Student: The target is a type II toxin-antitoxin system RelE/ParE family toxin from Rhizobium sp. YS-1r.

Target sequence: MATLFHTTDDDFDRIYTFLYKRSGAEIADRFTRLIREDAEAVGQAPFARRDGFNFHRGRNGYFLFFEFFEGEANIYAIFHERERYADVVADRAEEFWQEFE

Starting antibody Fv: VH: QVQLKQSGPGLVQPGGSLSITCTVSGFSLTSFAVHWVRQSPGKGLEWLGVIGAKDKEYYNTPFTSRLSINKDNSKSQVFFKMNSLQSNDTAIYYCARGAPPDRMAFAYWGQGTLVTVSA VL: DIQMTQSPVILSVSPGERVSFSCRASQSITIYVHWYQQRTNGSPRLLIKYANELNSGIPSRFSGSGSGTDFTLSINSVESEDIADYYCQQSFAYPATFGAGTKLELK

The two are predicted to dock like this:
């Protein structure tokens, strides 16, 4: 079962605000709900690994970056594939591991 | 570059204590966890525990009552101490580190410290 | 704890032959398996991480595959310096655990 690490709170705020401004509340609500649904499957299905970071490709172009800890998937970052996420993902992965190591 | 250097071999009597110092260079202990692994004839390679960058410690369950791992960040030293050794604790003891982001794929190992527990 | 089972115990091959090492986990570890080489009197040397990623400085004749519970390390053309013990290790959950190893010998 996948867990949303607390650093994803900022990601949901960013994503919702962008979608709301661009497409209104109905789209923003629906897309963020789909991201939460996709999050439940993280770690159970095949996933991609790029530049040393695991991610699940969710619907609508959203990447859910995660790590396994104690056999459980932990999602620490969520970005649209067109965002410049590489440095932020690296910082988020480091913050996640520092909580446990 | 990255190096982990361990204090030399030890001879320990049954019931005695073991102390090993792992001195690191090429990285900061405030940024990287250091793990301990031993290799014995009876049980092969065994993960013993870790001390994290933020001083969080995890120990393998059989060792929780007799193993402690500490460090001094300013001296770049990690200290391994185990009590109540018996003959089946005879092993080569290693400190090890991953390479980010791969924290538990151990890319760097100390040279090992042979510890013999003799009757 | 997650058990890692390696087979066979010993592999004997001639130089230039392809060889494969097997490792099985007692539960799914997805791709969280790493492979090490250990020569006589040496420390373990990381070869493959996350099932199929070659570690820096490792010759391309080494490769890995698998996902879930069944994993394979391969050497496509064995060289004399490859004589060593080979270990798999999971990092899916604490405690990290290692297989018992496979010894590679030349005929």

Tutor: The structures and effects we discuss all come from computation, not from experiment.

Student: Numbering each chain sequentially, the first trial is light Y50S, in CDR-L2. What happens?

Tutor: Predicted affinity falls. Light Y50 lies against R49, on a strand of the target, and an aromatic ring offers arginine a broad surface that serine lacks. That may be the reason, but the mutant complex cannot be modelled reliably, so the serine's contacts are unknown. The starting design remains the parent.

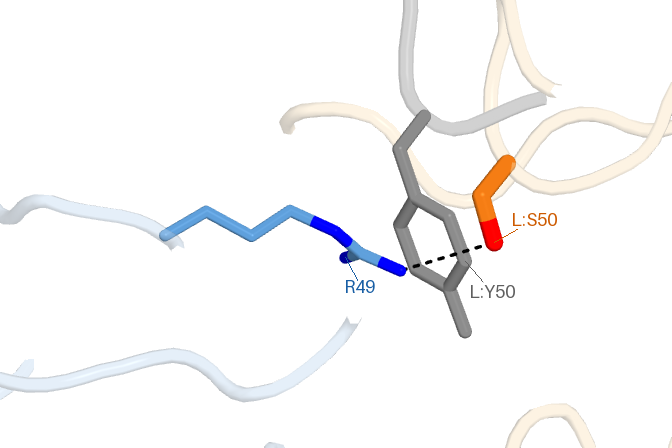
Light Y50S is shown near target R49, with the old side chain gray, the new one orange and the target's residues blue. The close-ups each come from a single predicted structure, whose polar contacts are dashed; the discussion ignores those that don't recur across predictions.

Student: What about light A93F, in CDR-L3?

Tutor: It is predicted to be tolerated, with no real change. Alanine touches E70 in a target loop, and phenylalanine reaches G71 as well. Meanwhile heavy K54 loses its backbone hydrogen bond with target E101, and light T30 leaves target F68. The gains and losses may cancel, and the parent stays.

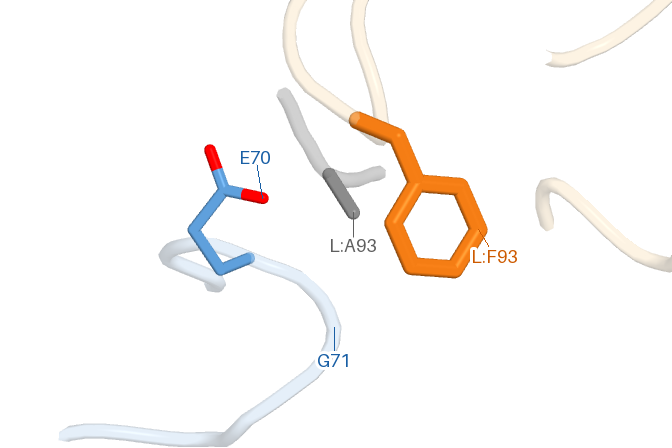
Light A93F is shown with target E70 and G71.

Student: And its neighbour, light Y94R?

Tutor: Predicted affinity rises sharply. Tyrosine rests against target F69 and E70 and hydrogen-bonds to E101. Arginine gives up that bond but still lies along F69 and E70, engaging E70 through both a salt bridge and a hydrogen bond from its own backbone. Light Y32 also gains a bond to the backbone of target F68.

A long, positive side chain probably suits this acidic loop well enough to outweigh the hydrogen bonds lost between heavy K54 and target E101, and between heavy Y58 and target F100. This design becomes the parent.

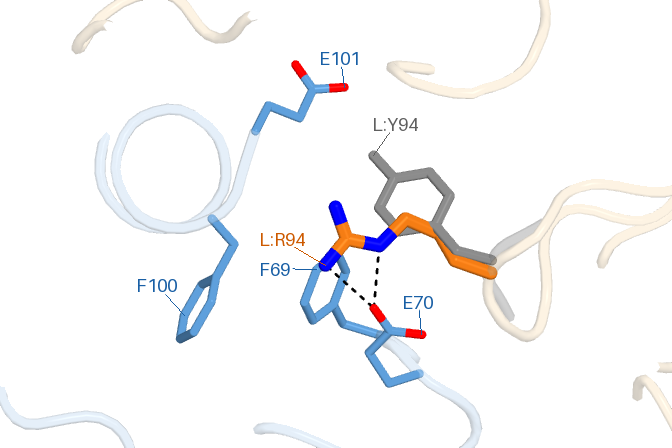
Light Y94R is shown with target F69, E70, F100 and E101.

Student: How does light A93F fare with that arginine beside it?

Tutor: Now it is predicted to weaken binding. The ring again adds G71 to the alanine's contact with target E70, but light R94 no longer lies snugly against E70, and light Y32 loses its bond to the F68 backbone. Heavy K56 and R103 gain contacts with target E101 and E94, respectively, apparently without compensating. Bulk may disturb the arrangement around the arginine, so alanine stays.

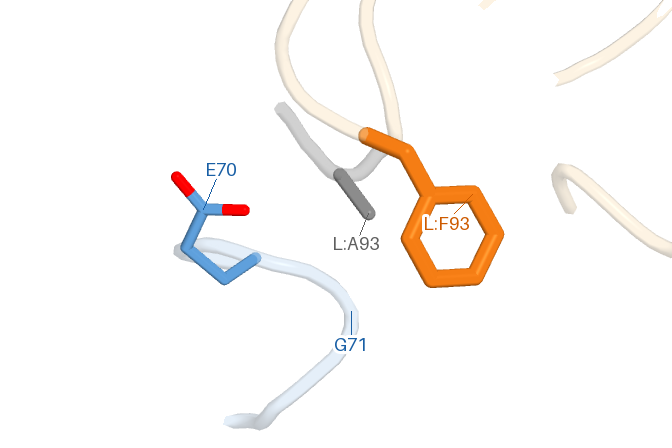
Light A93F is shown beside target E70 and G71.

Student: What does light Y50S do on this parent?

Tutor: Predicted affinity decreases steeply. Serine only grazes target R49, where tyrosine makes close contact. Light E53 also loses its close fit against R49, although light I31 moves in. Farther away, the bond from light Y32 to target F68 goes, and heavy R103 trades its salt bridge with E101 for one with E94. The ring seems to help seat this whole patch, and it is retained.

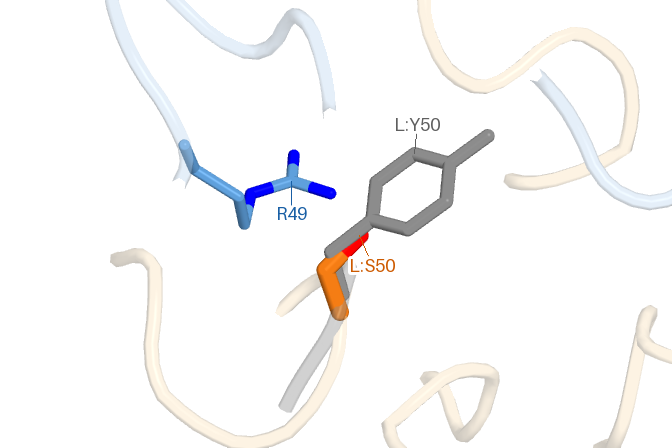
Light Y50S is shown with target R49.

Student: Suppose the mutation is light Y50D.

Tutor: That is predicted to be very damaging. Aspartate could in principle pair with target R49, but it is short and gives up the ring's surface. Light E53 and heavy D102 also form salt bridges with R49 in the starting design, so another acid may add little. This is tentative, because no trustworthy arrangement of the complex emerges. The parent is unchanged.

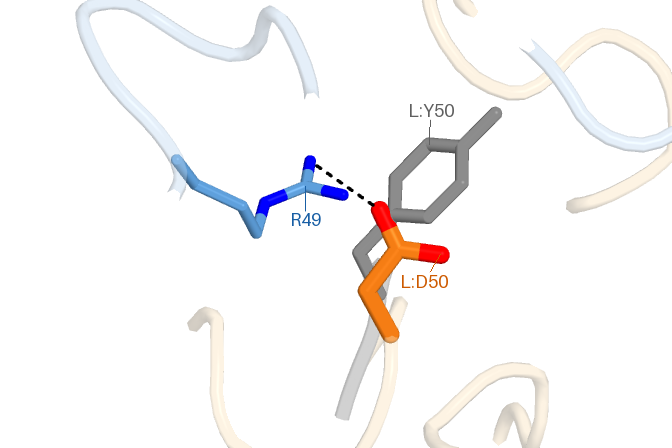
Light Y50D is shown near target R49.

Student: On the heavy chain, what is the effect of H35K, in CDR-H1?

Tutor: It is predicted to boost binding. Histidine hardly reaches E101, the last residue of the target sequence, whereas the longer, positive lysine forms a salt bridge with it. Heavy R103 lets go of E101 and pairs with E94 on a target helix, and the backbone of heavy S31 gains a hydrogen bond to target Q98. The benefit plausibly comes from giving each glutamate its own positive partner. The new parent carries heavy H35K along with light Y94R.

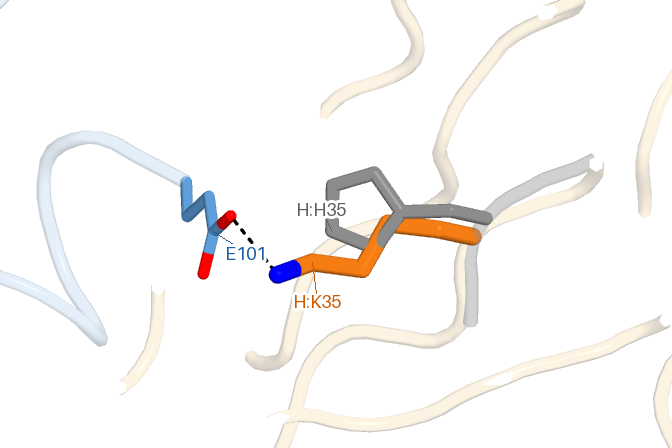
Heavy H35K is shown with target E101.

Student: How about light F92G, in CDR-L3?

Tutor: Predicted affinity falls a long way. Phenylalanine sits against target F68 and G71, and its backbone hydrogen-bonds to that of G71. Glycine keeps only a faint touch on G71, and the bond from heavy S31 to target Q98 disappears too. Removing the side chain sacrifices an aromatic contact and may also loosen the loop. We keep the parent.

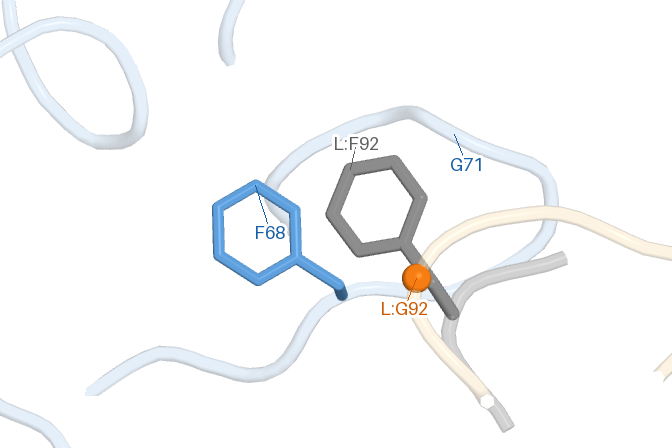
Light F92G is shown with target F68 and G71.

Student: Where does light R94H leave us?

Tutor: With a decrease in predicted affinity. Histidine preserves the contacts with target F69 and E70, including the bond from its backbone, and its side chain hydrogen-bonds to E70 and E101. Heavy Y58 and M104 even gain contacts with target F100 and E101, respectively. But the salt bridge to E70 is gone, which suggests that a mostly neutral side chain cannot replace the charge. Arginine stays.

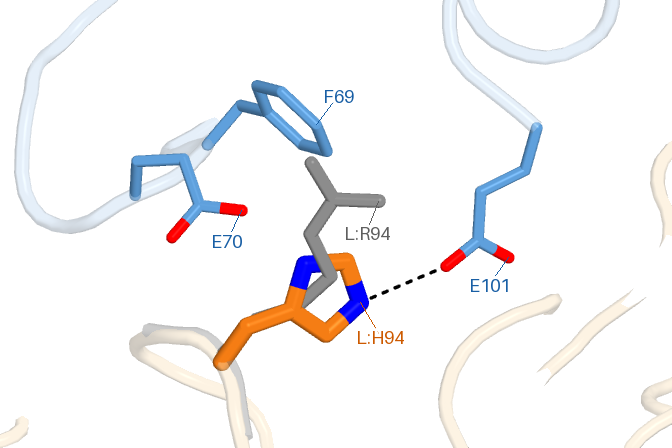
Light R94H is shown with target F69, E70 and E101.

Student: And light R94N?

Tutor: It is predicted to diminish binding greatly. Asparagine still touches target E70 and hydrogen-bonds to it, but lacks the salt bridge, the backbone bond and the contact with F69. Histidine keeps those last two and suffers less, so size appears to matter alongside charge. This mutation is dropped as well.

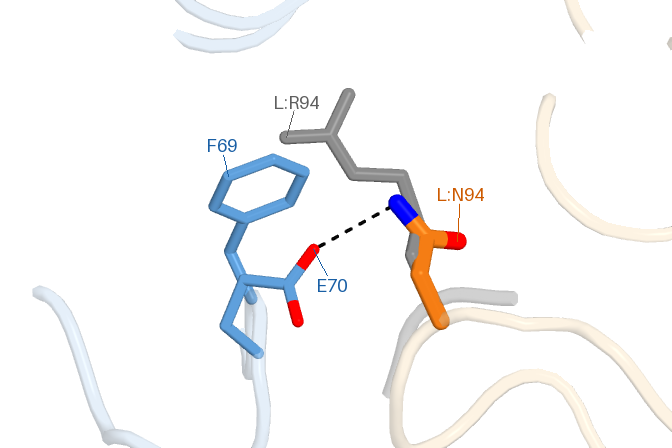
Light R94N is shown with target F69 and E70.

Student: What comes of heavy S31N, in CDR-H1?

Tutor: Predicted affinity is essentially unchanged. The serine's backbone hydrogen-bonds to Q98 on the target helix, while asparagine merely brushes that residue. Since the bond can go at no evident cost, it probably contributes little. The parent keeps its serine.

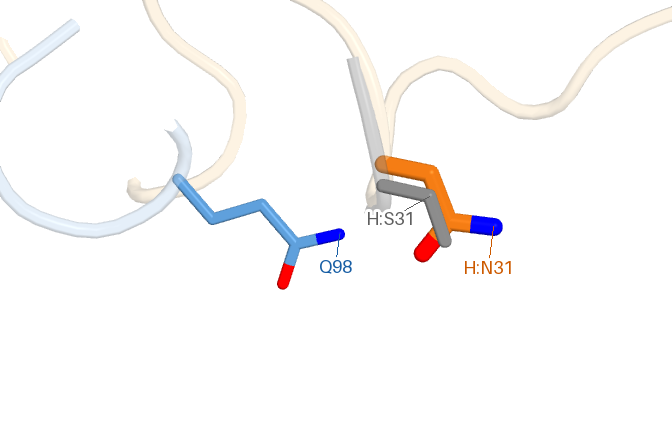
Heavy S31N is shown with target Q98.

Student: Next is light Y32W, in CDR-L1. What is the outcome?

Tutor: Predicted affinity decreases severely. Tyrosine hydrogen-bonds to target N54, E67 and the backbone of F68, and also lies against F68. Tryptophan is bulkier and has no hydroxyl, so it probably cannot reproduce that network on the target's strands. The mutant's placement is too uncertain to show what actually breaks. Tyrosine is retained.

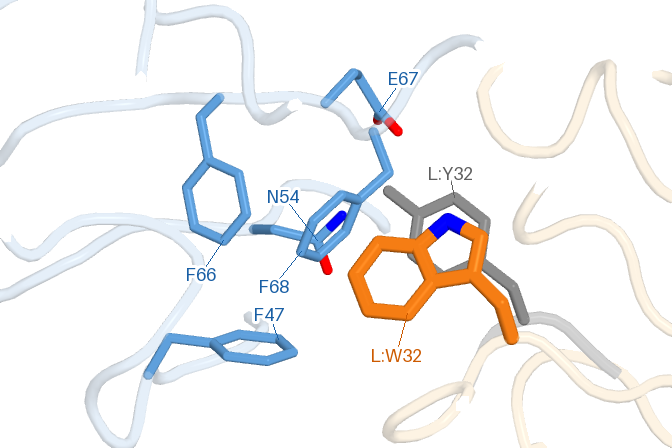
Light Y32W is shown with target F47, N54, F66, E67 and F68.

Student: What about heavy A33V, in CDR-H1?

Tutor: The mutation is predicted to weaken binding. Both alanine and valine touch target E101, and with valine, heavy K35, A53 and R103 make additional contacts there. However, heavy S31 and K54 lose hold of target Q98, and heavy K56 loses its hydrogen bond to the backbone of E99. The branched side chain may shift the target's tail, favoring its tip at the expense of the helix. Alanine stays.

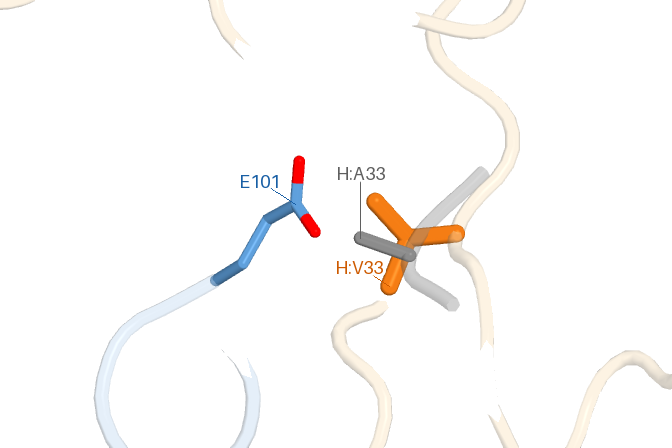
Heavy A33V is shown with target E101.

Student: Back on the light chain, how does F92L do?

Tutor: Predicted affinity falls. Leucine keeps the same contacts with target F68 and G71, backbone hydrogen bond included, so these do not explain the result. Perhaps a flat ring fits F68 better than a branched aliphatic group does. The parent stands.

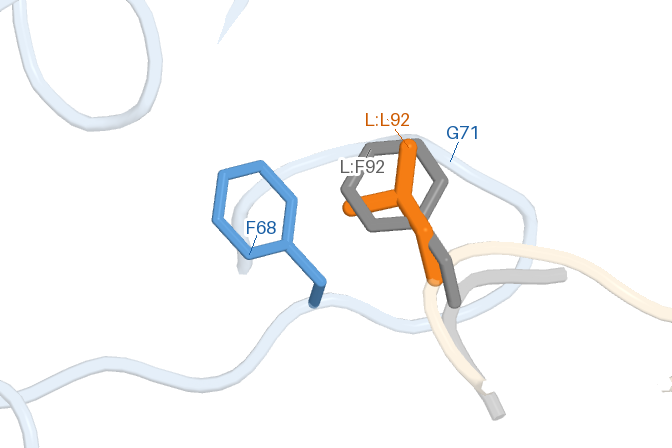
Light F92L is shown with target F68 and G71.

Student: And light F92Q?

Tutor: Here the predicted damage is large. Glutamine still touches target F68 and keeps the backbone bond with G71, but no longer nestles against G71. Hydrogen bonds also vanish from light R94 to target E70, heavy S31 to Q98 and heavy K56 to E99. With leucine costing less than glutamine or glycine, the position seems to favor hydrophobic bulk, preferably aromatic. Phenylalanine remains.

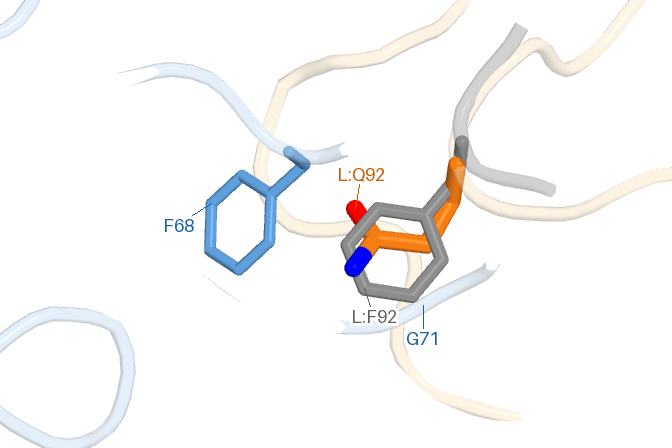
Light F92Q is shown with target F68 and G71.

Student: What happens with heavy P100G, in CDR-H3?

Tutor: It is predicted to diminish binding. Proline leans on target E94, while glycine makes no lasting contact, and the neighbouring heavy P101 loses touch with target G52. Proline restricts the backbone and glycine frees it, so the loop may lose shape as well as surface. We stay with the parent.

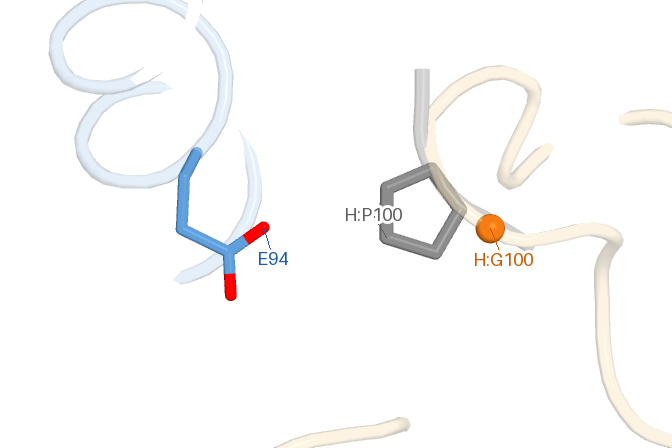
Heavy P100G is shown with target E94.

Student: How does light Y50H compare?

Tutor: Predicted affinity decreases. Like tyrosine, histidine lies against target R49, and it adds a hydrogen bond to it, though heavy K56 loses its bond to target E99. The penalty is milder than for serine or aspartate once light R94 is present, albeit on a later parent. That suggests a ring helps, and that the larger tyrosine ring is worth more than the extra bond. The mutation is not kept.

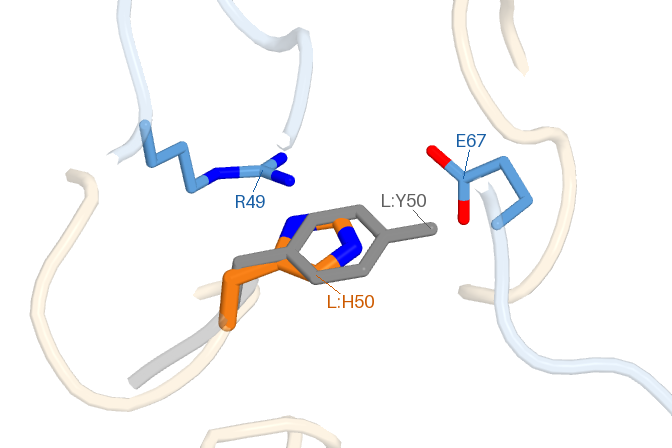
Light Y50H is shown with target R49 and E67.

Student: Which design is best overall?

Tutor: The one carrying light Y94R and heavy H35K. It is predicted to bind far more strongly than the starting design, and its modelled interface is moderately confident.

Final sequence: VH: QVQLKQSGPGLVQPGGSLSITCTVSGFSLTSFAVKWVRQSPGKGLEWLGVIGAKDKEYYNTPFTSRLSINKDNSKSQVFFKMNSLQSNDTAIYYCARGAPPDRMAFAYWGQGTLVTVSA VL: DIQMTQSPVILSVSPGERVSFSCRASQSITIYVHWYQQRTNGSPRLLIKYANELNSGIPSRFSGSGSGTDFTLSINSVESEDIADYYCQQSFARPATFGAGTKLELK

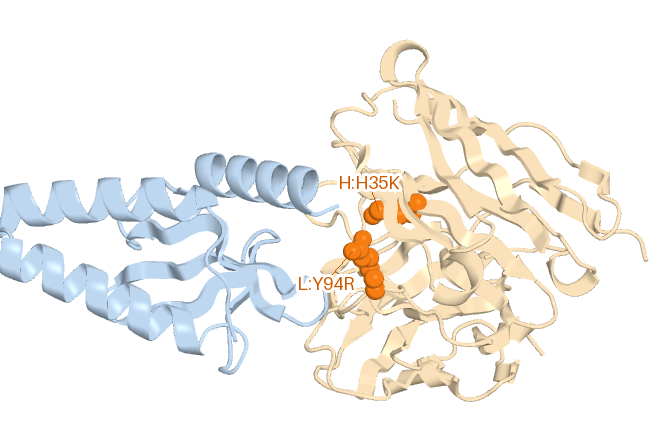
The whole final complex is shown with the target pale blue, the binder pale orange and the side chains that differ from the start as orange spheres.

Student: So what does this target want from a binder?

Tutor: The predictions favor long, positive side chains facing its glutamates: arginine at light 94 for E70, and lysine at heavy 35 for E101, with heavy R103 paired to E94. They also favor aromatic residues against its strands: tyrosine at light 50 for R49, phenylalanine at light 92 for F68 and the adjoining G71, and tyrosine at light 32, which hydrogen-bonds to N54, E67 and the F68 backbone. Proline is preferred to glycine at heavy 100, while heavy 31 accepts serine or asparagine.

They argue against removing the charge at light 94, replacing the rings at light 50 and 92 with smaller or more polar groups, and putting tryptophan at light 32. Alanine is favored over the bulkier residues tried at heavy 33 and, beside the arginine, at light 93. Extra contacts alone do not raise predicted affinity, particularly when they unsettle those the binder already makes.